The target is a Panacea domain-containing protein from an unclassified Arthrobacter.

Target sequence: MANVHDVAAYIISRSGNMSTMKLQKLCYYSQGWHLAWEGKPLFGADIEAWRLGPVVRSLYSHHRRRVSVDVWPQGDGSKLNPVERSVIDDVLLTYGGMSGLQLSELTHQERPWLKARGKARPSDSSSEVIPVSDIKEHFVEIAAQENGNDELLNWL

Starting minibinder sequence: DFEEIKKMLANSKSPEEFAEKVKEKYPDIDDDMIKSIVAEAKKPGKSPSEKAANILFLLEQEEQ

The predicted pose of the binder on its target:
């Protein structure tokens, strides 16, 4: 299991300067696809259902009051193993061209965030934890639909 | 909220006017946060929607 700070450092090292919102969403999608492809979490840090989409709280404390980042001194991407890097690289290929706002809007359409928000309105503040099981279920279903691969569904 | 921040951006004639509206809306906001918000508002090459989202994300961090 990787340290989420090493994941963040890797993402920034591959993509360059980005918004803190985009960094947060790319970490979320990395966790989701790692759950779908490897059957286990990429990182252990909690993800919360904030107003503008999923947020890794432990990352947020290190980018407070910043809109963008170009380096993540808290992590070292070279500590990731080849499988972890491969998953993140594929996430960057799929989502890395989208803005933080576009990624935020995408997460608003997806069950893990919607379910954790519960009855909260879109403008309501919330820090509810998004269960890892709900993240896994969603991304396994997407992976199976996109690839037509019934083998992935057996991981549920 | 996002639509409110978008309106504040659209209705401001200058970064200084935007800063005053933010201070009115958030009277306890500190100077460093105002500087971050104004810097985002000034950035070229970003849509008003993207700026508003980034500003709302900064403000949400203060609520947490």
């Amino acid at each position: 299991m990787a340290n989420v700070h090493d994941v963040a450092a890797y993402i920034i090292s591959r993509s360059g300067n980005m918004s803190t919102m985009k960094l947060q969403k790319l970490c979320y999608y990395s966790q989701g696809w790692h759950l779908a492809w490897e059957g286990k979490p990429l990182f252990g840090a909690d993800i919360e259902a904030w107003r503008l989409g999923p947020v890794v709280r432990s990352l947020y404390s290190h980018h407070r009051r910043r809109v963008s980042v170009d380096v993540w001194p808290q992590g070292d991407g070279s500590k990731l193993n080849p499988v972890e890097r491969s998953v993140i690289d594929d996430v960057l290929l799929t989502y890395g061209g989208m803005s933080g706002l576009q990624l935020s809007e995408l997460t608003h359409q997806e069950r893990p965030w919607l379910k954790a928000r519960g009855k909260a309105r879109p403008s309501d503040s919330s820090s509810e934890v998004i269960p890892v099981s709900d993240i896994k279920e969603h991304f396994v279903e997407i992976a199976a639909q996109e690839n037509g691969n019934d083998e992935l569904l057996n991981w549920l | 909220d996002f639509e409110e921040i978008k309106k504040m951006l659209a209705n401001s004639k200058s970064p200084e006017e935007f800063a005053e509206k933010v201070k009115e809306k958030y009277p306890d906001i500190d100077d460093d946060m105002i500087k971050s918000i104004v810097a985002e508002a000034k950035k070229p090459g970003k849509s008003p929607s993207e700026k508003a989202a980034n500003i709302l994300f900064l403000l949400e961090q203060e609520e947490q």

Every structure and binding outcome described here comes from computation, not from measurement.

## Variant 1: Position 56

The first substitution is leucine 56 to alanine, in the binder's fourth helix, where the leucine rests against target Leu52. The change is predicted to be advantageous, and the variant becomes the current lead. Ala56 only grazes Leu52, so the contacts do not explain the gain. A smaller side chain may let the helix settle more comfortably.

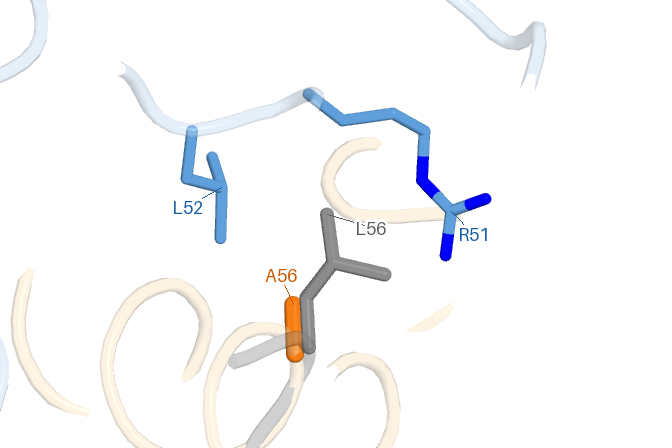
Leucine 56 to alanine near target Arg51 and Leu52, with the old side chain gray, the new one orange and the target's residues blue. The close-ups each come from a single predicted structure, whose polar contacts are dashed; the text goes by what most predictions agree on, which may be fewer bonds.

## Variant 2: Positions 36, 57 and 58

This variant combines serine 36 to arginine, phenylalanine 57 to valine and leucine 58 to methionine. Ser36 hydrogen-bonds to the backbone of target Arg65, and Leu58 lies along target Arg65, Arg66 and Val67. Phe57 nestles among target Thr20, Met21, Gln24, Trp50, Leu52, Val55 and His63.

The combination comes out far behind in the prediction, with no reliable placement for the binder. Valine probably leaves much of the ring's pocket empty, and Arg36 may be repelled by the target's arginines, but the effects cannot be separated.

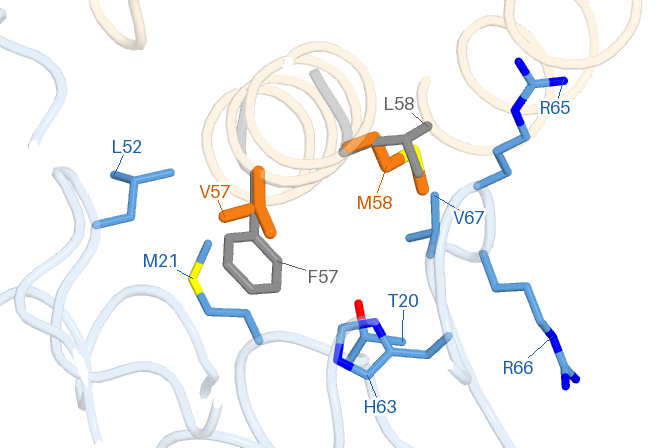
Phenylalanine 57 to valine and leucine 58 to methionine, laid onto the earlier pose beside target Thr20, Met21, Leu52, His63 and Arg65 to Val67.

## Variant 3: Position 32

Aspartate 32 to glutamate lengthens an acidic side chain in the third helix that just brushes target Arg65. The prediction is level with the current lead, which stays. Glu32 lies against Arg65, and the backbones of binder residues 57 and 58 gain hydrogen bonds to target Tyr60. Contacts with target Trp50, Arg51 and Val67 are lost, perhaps offsetting those gains.

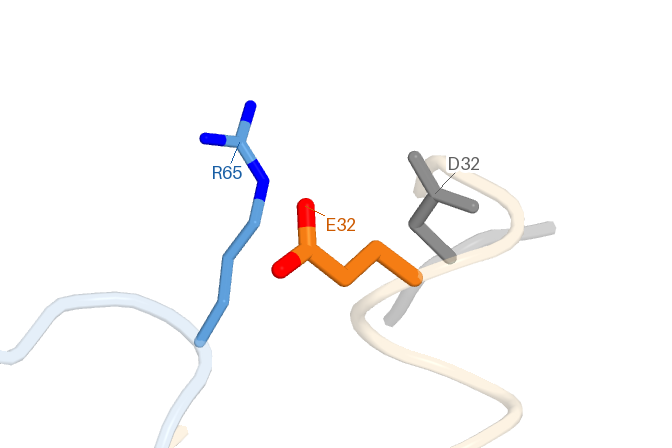
Aspartate 32 to glutamate beside target Arg65.

## Variant 4: Positions 32, 33 and 39

Aspartate 32 to glutamate returns, joined by methionine 33 to glutamine and alanine 39 to glutamate. In the current lead, Asp32 and Met33 only skim target Arg65, and Ala39 has no consistent partner. Together the substitutions come out ahead in the prediction, and all are carried forward.

Glu32 now forms a salt bridge with Arg65, while Gln33 lies against that arginine and hydrogen-bonds to the backbone of target Arg64. Glu39 makes no lasting contact. Binder Ser36 shifts its hydrogen bond to the backbone of target Val67, and binder Lys43 reaches target Ser68. A better polar match to this basic loop is a plausible cause, although Glu32 alone was not enough.

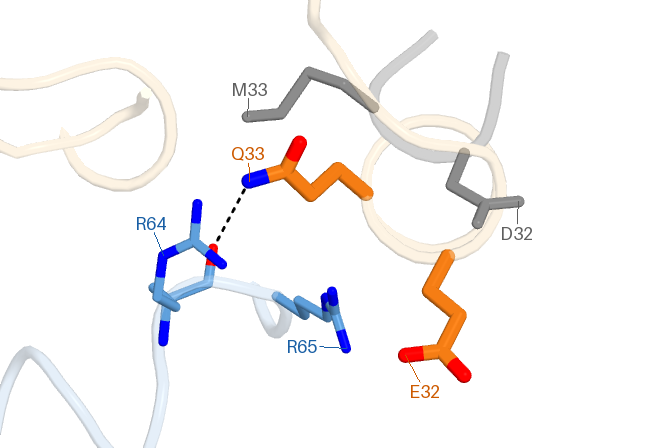
Aspartate 32 to glutamate and methionine 33 to glutamine beside target Arg64 and Arg65.

## Variant 5: Position 62

Glutamate 62 to leucine removes a charge late in the fourth helix, where the glutamate leans on target Trp50. The substitution is predicted to be advantageous and joins the current lead. Leu62 has no stable target contact, but neighboring binder Gln61 now meets target Arg64 and hydrogen-bonds to its backbone. The benefit seems indirect, perhaps because leucine favors a helix and lets its end reposition.

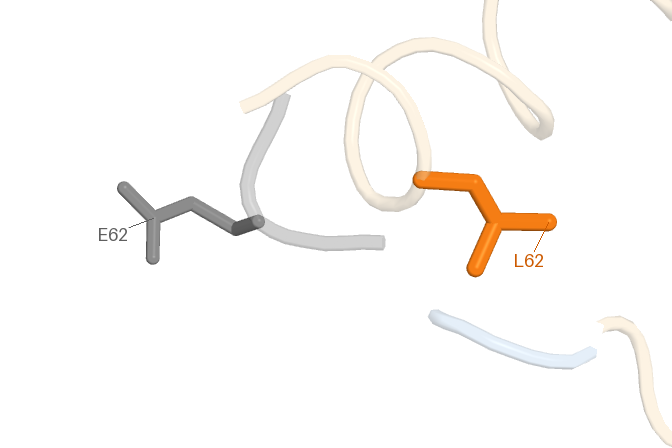
Glutamate 62 to leucine, with the old binder laid onto the new pose and no target residue close enough to draw.

## Variant 6: Positions 55 and 61

Isoleucine 55 to valine is paired with glutamine 61 to glycine. Ile55 has no regular target partner, whereas Gln61 touches target Tyr60 and Arg64 and hydrogen-bonds to the latter. The pair comes out ahead in the prediction and becomes the current lead.

Val55 also stays clear of the target, and the backbone of Gly61 hydrogen-bonds to Tyr60. Binder Glu60 trades its salt bridge with target Arg51 for hydrogen bonds to the backbones of target Arg51 and Leu52, and binder Gln64 bonds to target Arg57. Removing the side chain at 61 may allow a closer approach, though neither substitution is tested alone.

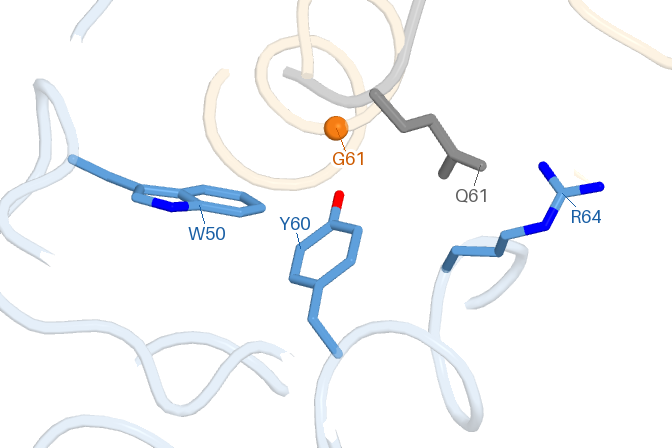
Glutamine 61 to glycine near target Trp50, Tyr60 and Arg64.

## Variant 7: Positions 33, 55 and 58

Two reversions, glutamine 33 to methionine and valine 55 to isoleucine, accompany leucine 58 to methionine. Gln33 engages target Arg64 and Arg65, Val55 has no partner, and Leu58 sits against target Arg66 and Val67. The set is predicted to be tolerated, leaving the current lead in place.

Met33 keeps the Arg65 contact but loses the hydrogen bond to Arg64, Ile55 grazes Val67, and Met58 adds Arg65 to the leucine's contacts. Neither Gln33 nor Val55 appears essential, and Met58 now looks an unlikely cause of the loss in variant 2.

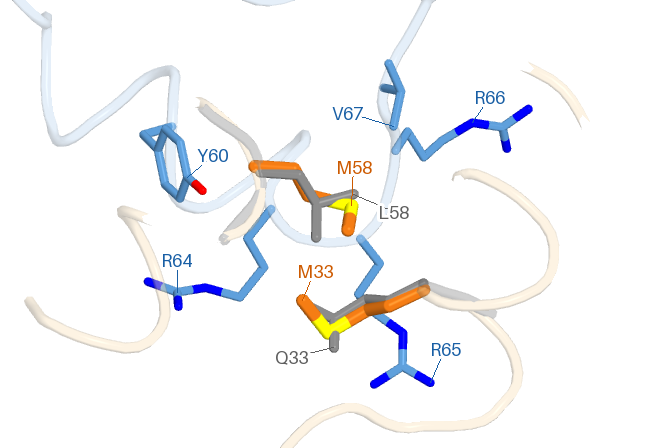
Leucine 58 to methionine and glutamine 33 to methionine beside target Tyr60 and Arg64 to Val67.

## Variant 8: Position 30

Aspartate 30 to glutamate alters a binder loop residue that rests on target Arg65 and forms a salt bridge with it. The predicted effect is neutral, and the aspartate stays. Glu30 bridges to both target Arg64 and Arg65 but no longer lies snugly against the latter. An extra salt bridge between flexible side chains may be worth little.

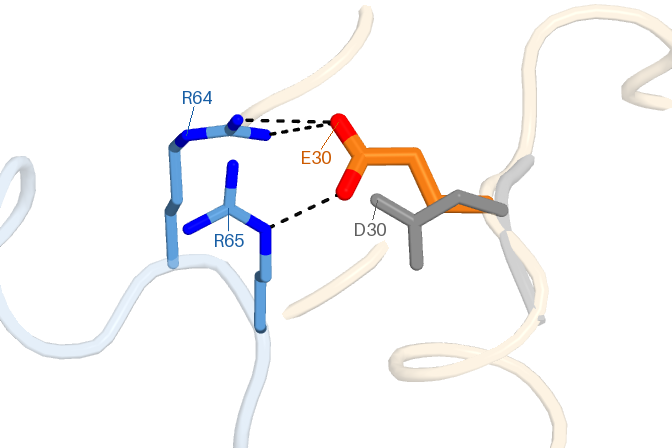
Aspartate 30 to glutamate beside target Arg64 and Arg65.

## Variant 9: Positions 2 and 49

Phenylalanine 2 to methionine and serine 49 to threonine both lie near target Leu101, which Phe2 contacts firmly and Ser49 lightly. The variant comes out even in the prediction and is not kept. Both new residues reproduce those contacts, though binder Asn54 loses its hydrogen bond to target Ser19. This hydrophobic contact apparently needs no aromatic ring.

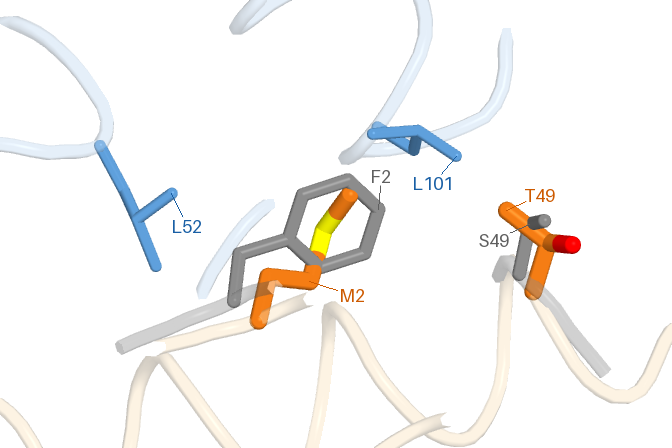
Phenylalanine 2 to methionine and serine 49 to threonine near target Leu52 and Leu101.

## Variant 10: Positions 40 and 50

Glutamate 40 to lysine and glutamate 50 to proline replace residues that lie against target Val67 and Ser99, respectively. The pair is predicted to be severely damaging, and no dependable bound arrangement emerges. Proline lacks the backbone hydrogen that helices rely on and may distort the fourth helix, while Lys40 reverses a charge near the target's basic loop. Either or both could be responsible.

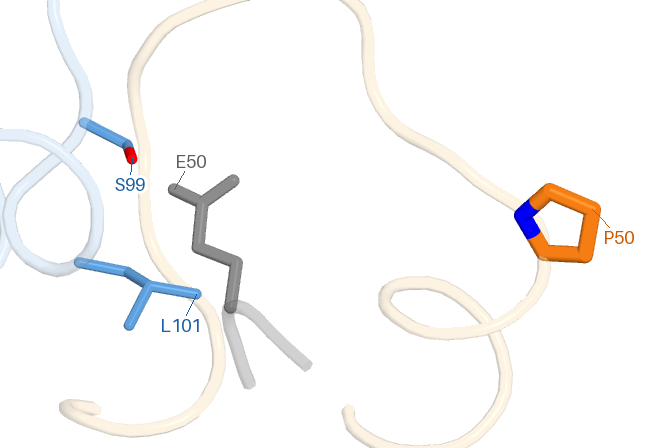
Glutamate 50 to proline, laid onto the earlier pose near target Ser99 and Leu101.

## Variant 11: Positions 2, 32 and 63

Here the substitutions are phenylalanine 2 to isoleucine, glutamate 32 to valine and glutamate 63 to arginine. Phe2 touches target Leu101, while Glu32 and Glu63 form salt bridges with target Arg65 and Arg51, respectively. The combination is predicted to be tolerated but does not displace the current lead.

Ile2 moves to target Leu52, Val32 still touches Arg65, and Arg63 lies against Arg51 despite their like charges. Binder Glu60 exchanges its hydrogen bonds to the target backbone for a salt bridge with Arg51, which may compensate.

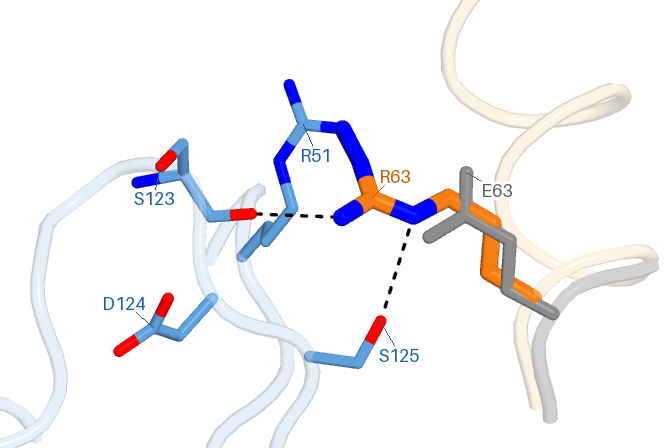
Glutamate 63 to arginine near target Arg51, Ser123, Asp124 and Ser125.

## Variant 12: Position 64

Glutamine 64 to tryptophan enlarges the binder's last residue, which touches target Trp50 and hydrogen-bonds to target Arg57, Ser125 and the backbone of Ser126. The prediction shows no real change, so the glutamine remains. Trp64 spreads across those same residues and target Ser127 without the glutamine's hydrogen bonds. Broader surface contact seems to substitute evenly for polar bonding.

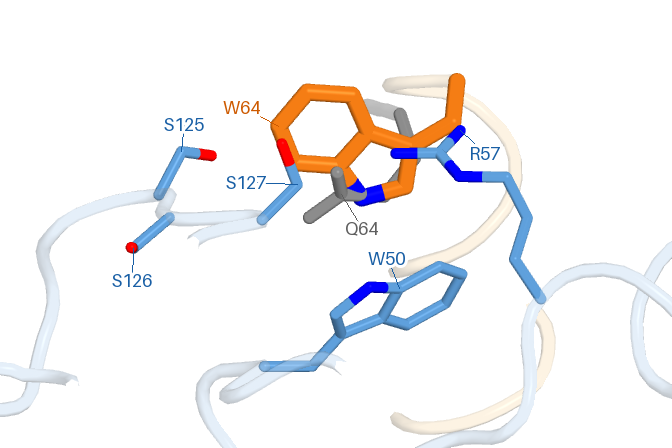
Glutamine 64 to tryptophan among target Trp50, Arg57 and Ser125 to Ser127.

## Variant 13: Position 49

Serine 49 to phenylalanine puts a large ring where the serine just reaches target Leu101. This variant draws level in the prediction and is set aside. Phe49 makes equally slight contact, suggesting that the position is too peripheral for bulk to help.

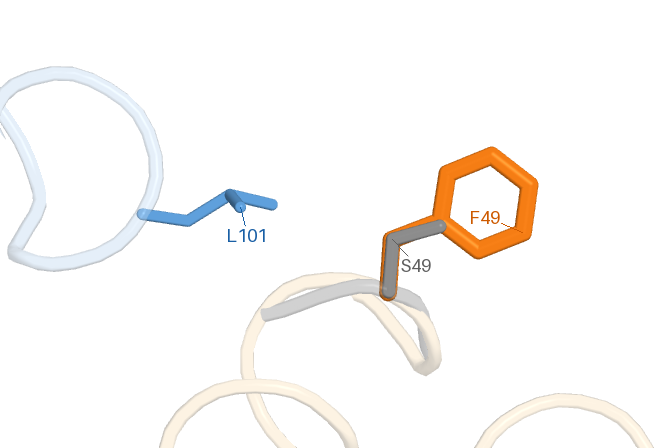
Serine 49 to phenylalanine near target Leu101.

## Variant 14: Positions 32 and 60

Glutamate 32 to valine is combined with glutamate 60 to lysine. Glu32 pairs with target Arg65, while Glu60 lies against target Trp50 and Arg51 and hydrogen-bonds to the backbones of target Arg51 and Leu52. In the prediction, the variant falls far behind.

Val32 still touches Arg65, but Lys60 retains only Trp50, and binder Gln64 loses its bonds to target Ser125 and Ser126. Because Val32 was tolerated in variant 11, Lys60 is the likelier cause. It cannot accept hydrogen bonds from backbone amides, and it brings positive charge near Arg51.

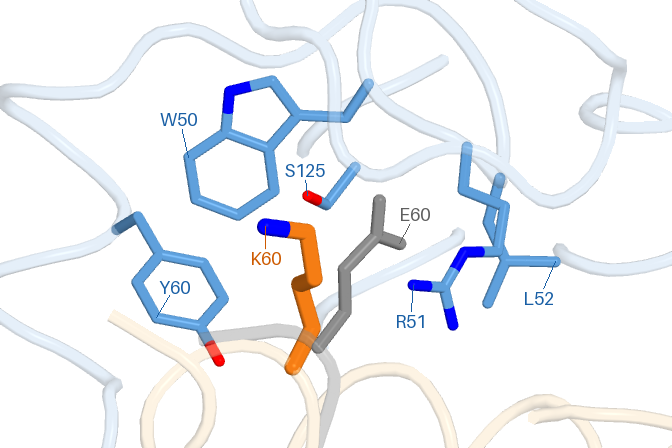
Glutamate 60 to lysine near target Trp50, Arg51, Leu52, Tyr60 and Ser125.

## Variant 15: Positions 30, 57 and 64

This variant carries aspartate 30 to asparagine, phenylalanine 57 to histidine and glutamine 64 to tyrosine. Asp30 pairs with target Arg65, Phe57 fills its pocket, and Gln64 bonds to target Arg57, Ser125 and Ser126. The set is predicted to be strongly damaging.

Asn30 loses the salt bridge. His57 keeps target Thr20, Met21 and Gln24 but parts from target Leu52, Val55, Tyr60 and His63. Tyr64 covers the same patch as the tolerated tryptophan, so suspicion falls on the smaller, more polar ring at 57, possibly compounded by the lost charge at 30.

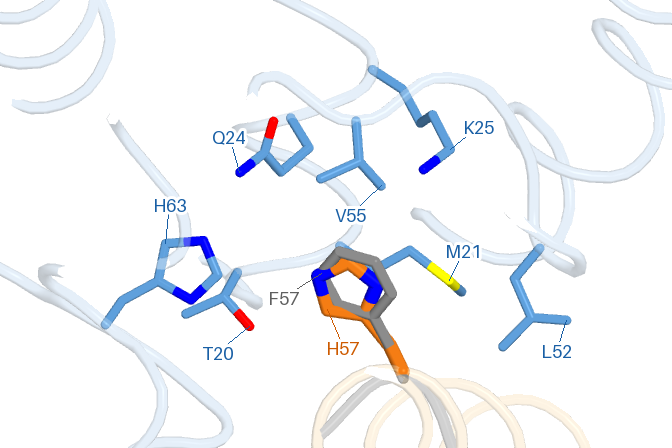
Phenylalanine 57 to histidine among target Thr20, Met21, Gln24, Lys25, Leu52, Val55 and His63.

## Variant 16: Position 43

Lysine 43 to arginine exchanges basic side chains in a binder loop, where the lysine hydrogen-bonds to target Ser68. The substitution is predicted to be tolerated, with no gain, and is not kept. Arg43 makes the same bond, so either donor seems to serve.

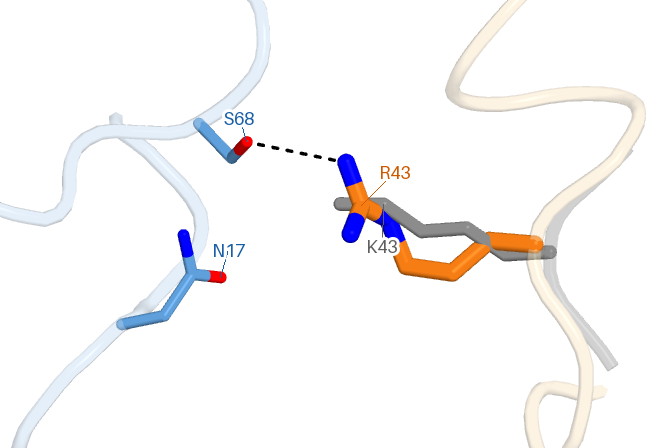
Lysine 43 to arginine near target Asn17 and Ser68.

## What the predictions favor

The best design overall is variant 6, which carries Glu32, Gln33, Glu39, Val55, Ala56, Gly61 and Leu62. It comes out far ahead of the starting binder in the prediction, with a confidently modelled interface.

Final sequence: DFEEIKKMLANSKSPEEFAEKVKEKYPDIDDEQIKSIVEEAKKPGKSPSEKAANVAFLLEGLEQ

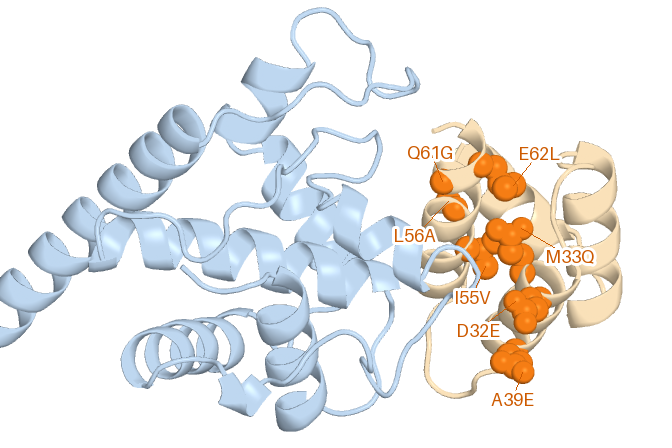
The final complex, with the target pale blue, the binder pale orange and the side chains that differ from the start as orange spheres.

The predictions favor a large nonpolar ring at binder position 57, in the pocket that includes target Met21, Leu52, Val55 and His63, and glutamate at 60, beside target Arg51 and Leu52. Both inferences rest on variants with several substitutions. Nearby, alanine at 56, leucine at 62 and glycine at 61 (introduced with valine 55) are favored despite making little side-chain contact.

The target's loop from Arg64 to Ser68 suits an acid at binder position 30, leucine or methionine at 58 and a hydrogen-bond donor at 43. Glu32 and Gln33 complement it but appear replaceable. At the edges, position 2 accepts several hydrophobic residues, 49 accepts small or large ones, and 64 takes glutamine or tryptophan.

The changes to avoid are those seen in the large predicted losses: a smaller or more polar residue at 57 and lysine at 60, and, less certainly, proline at 50, positive charge at 36 or 40 and loss of the acid at 30.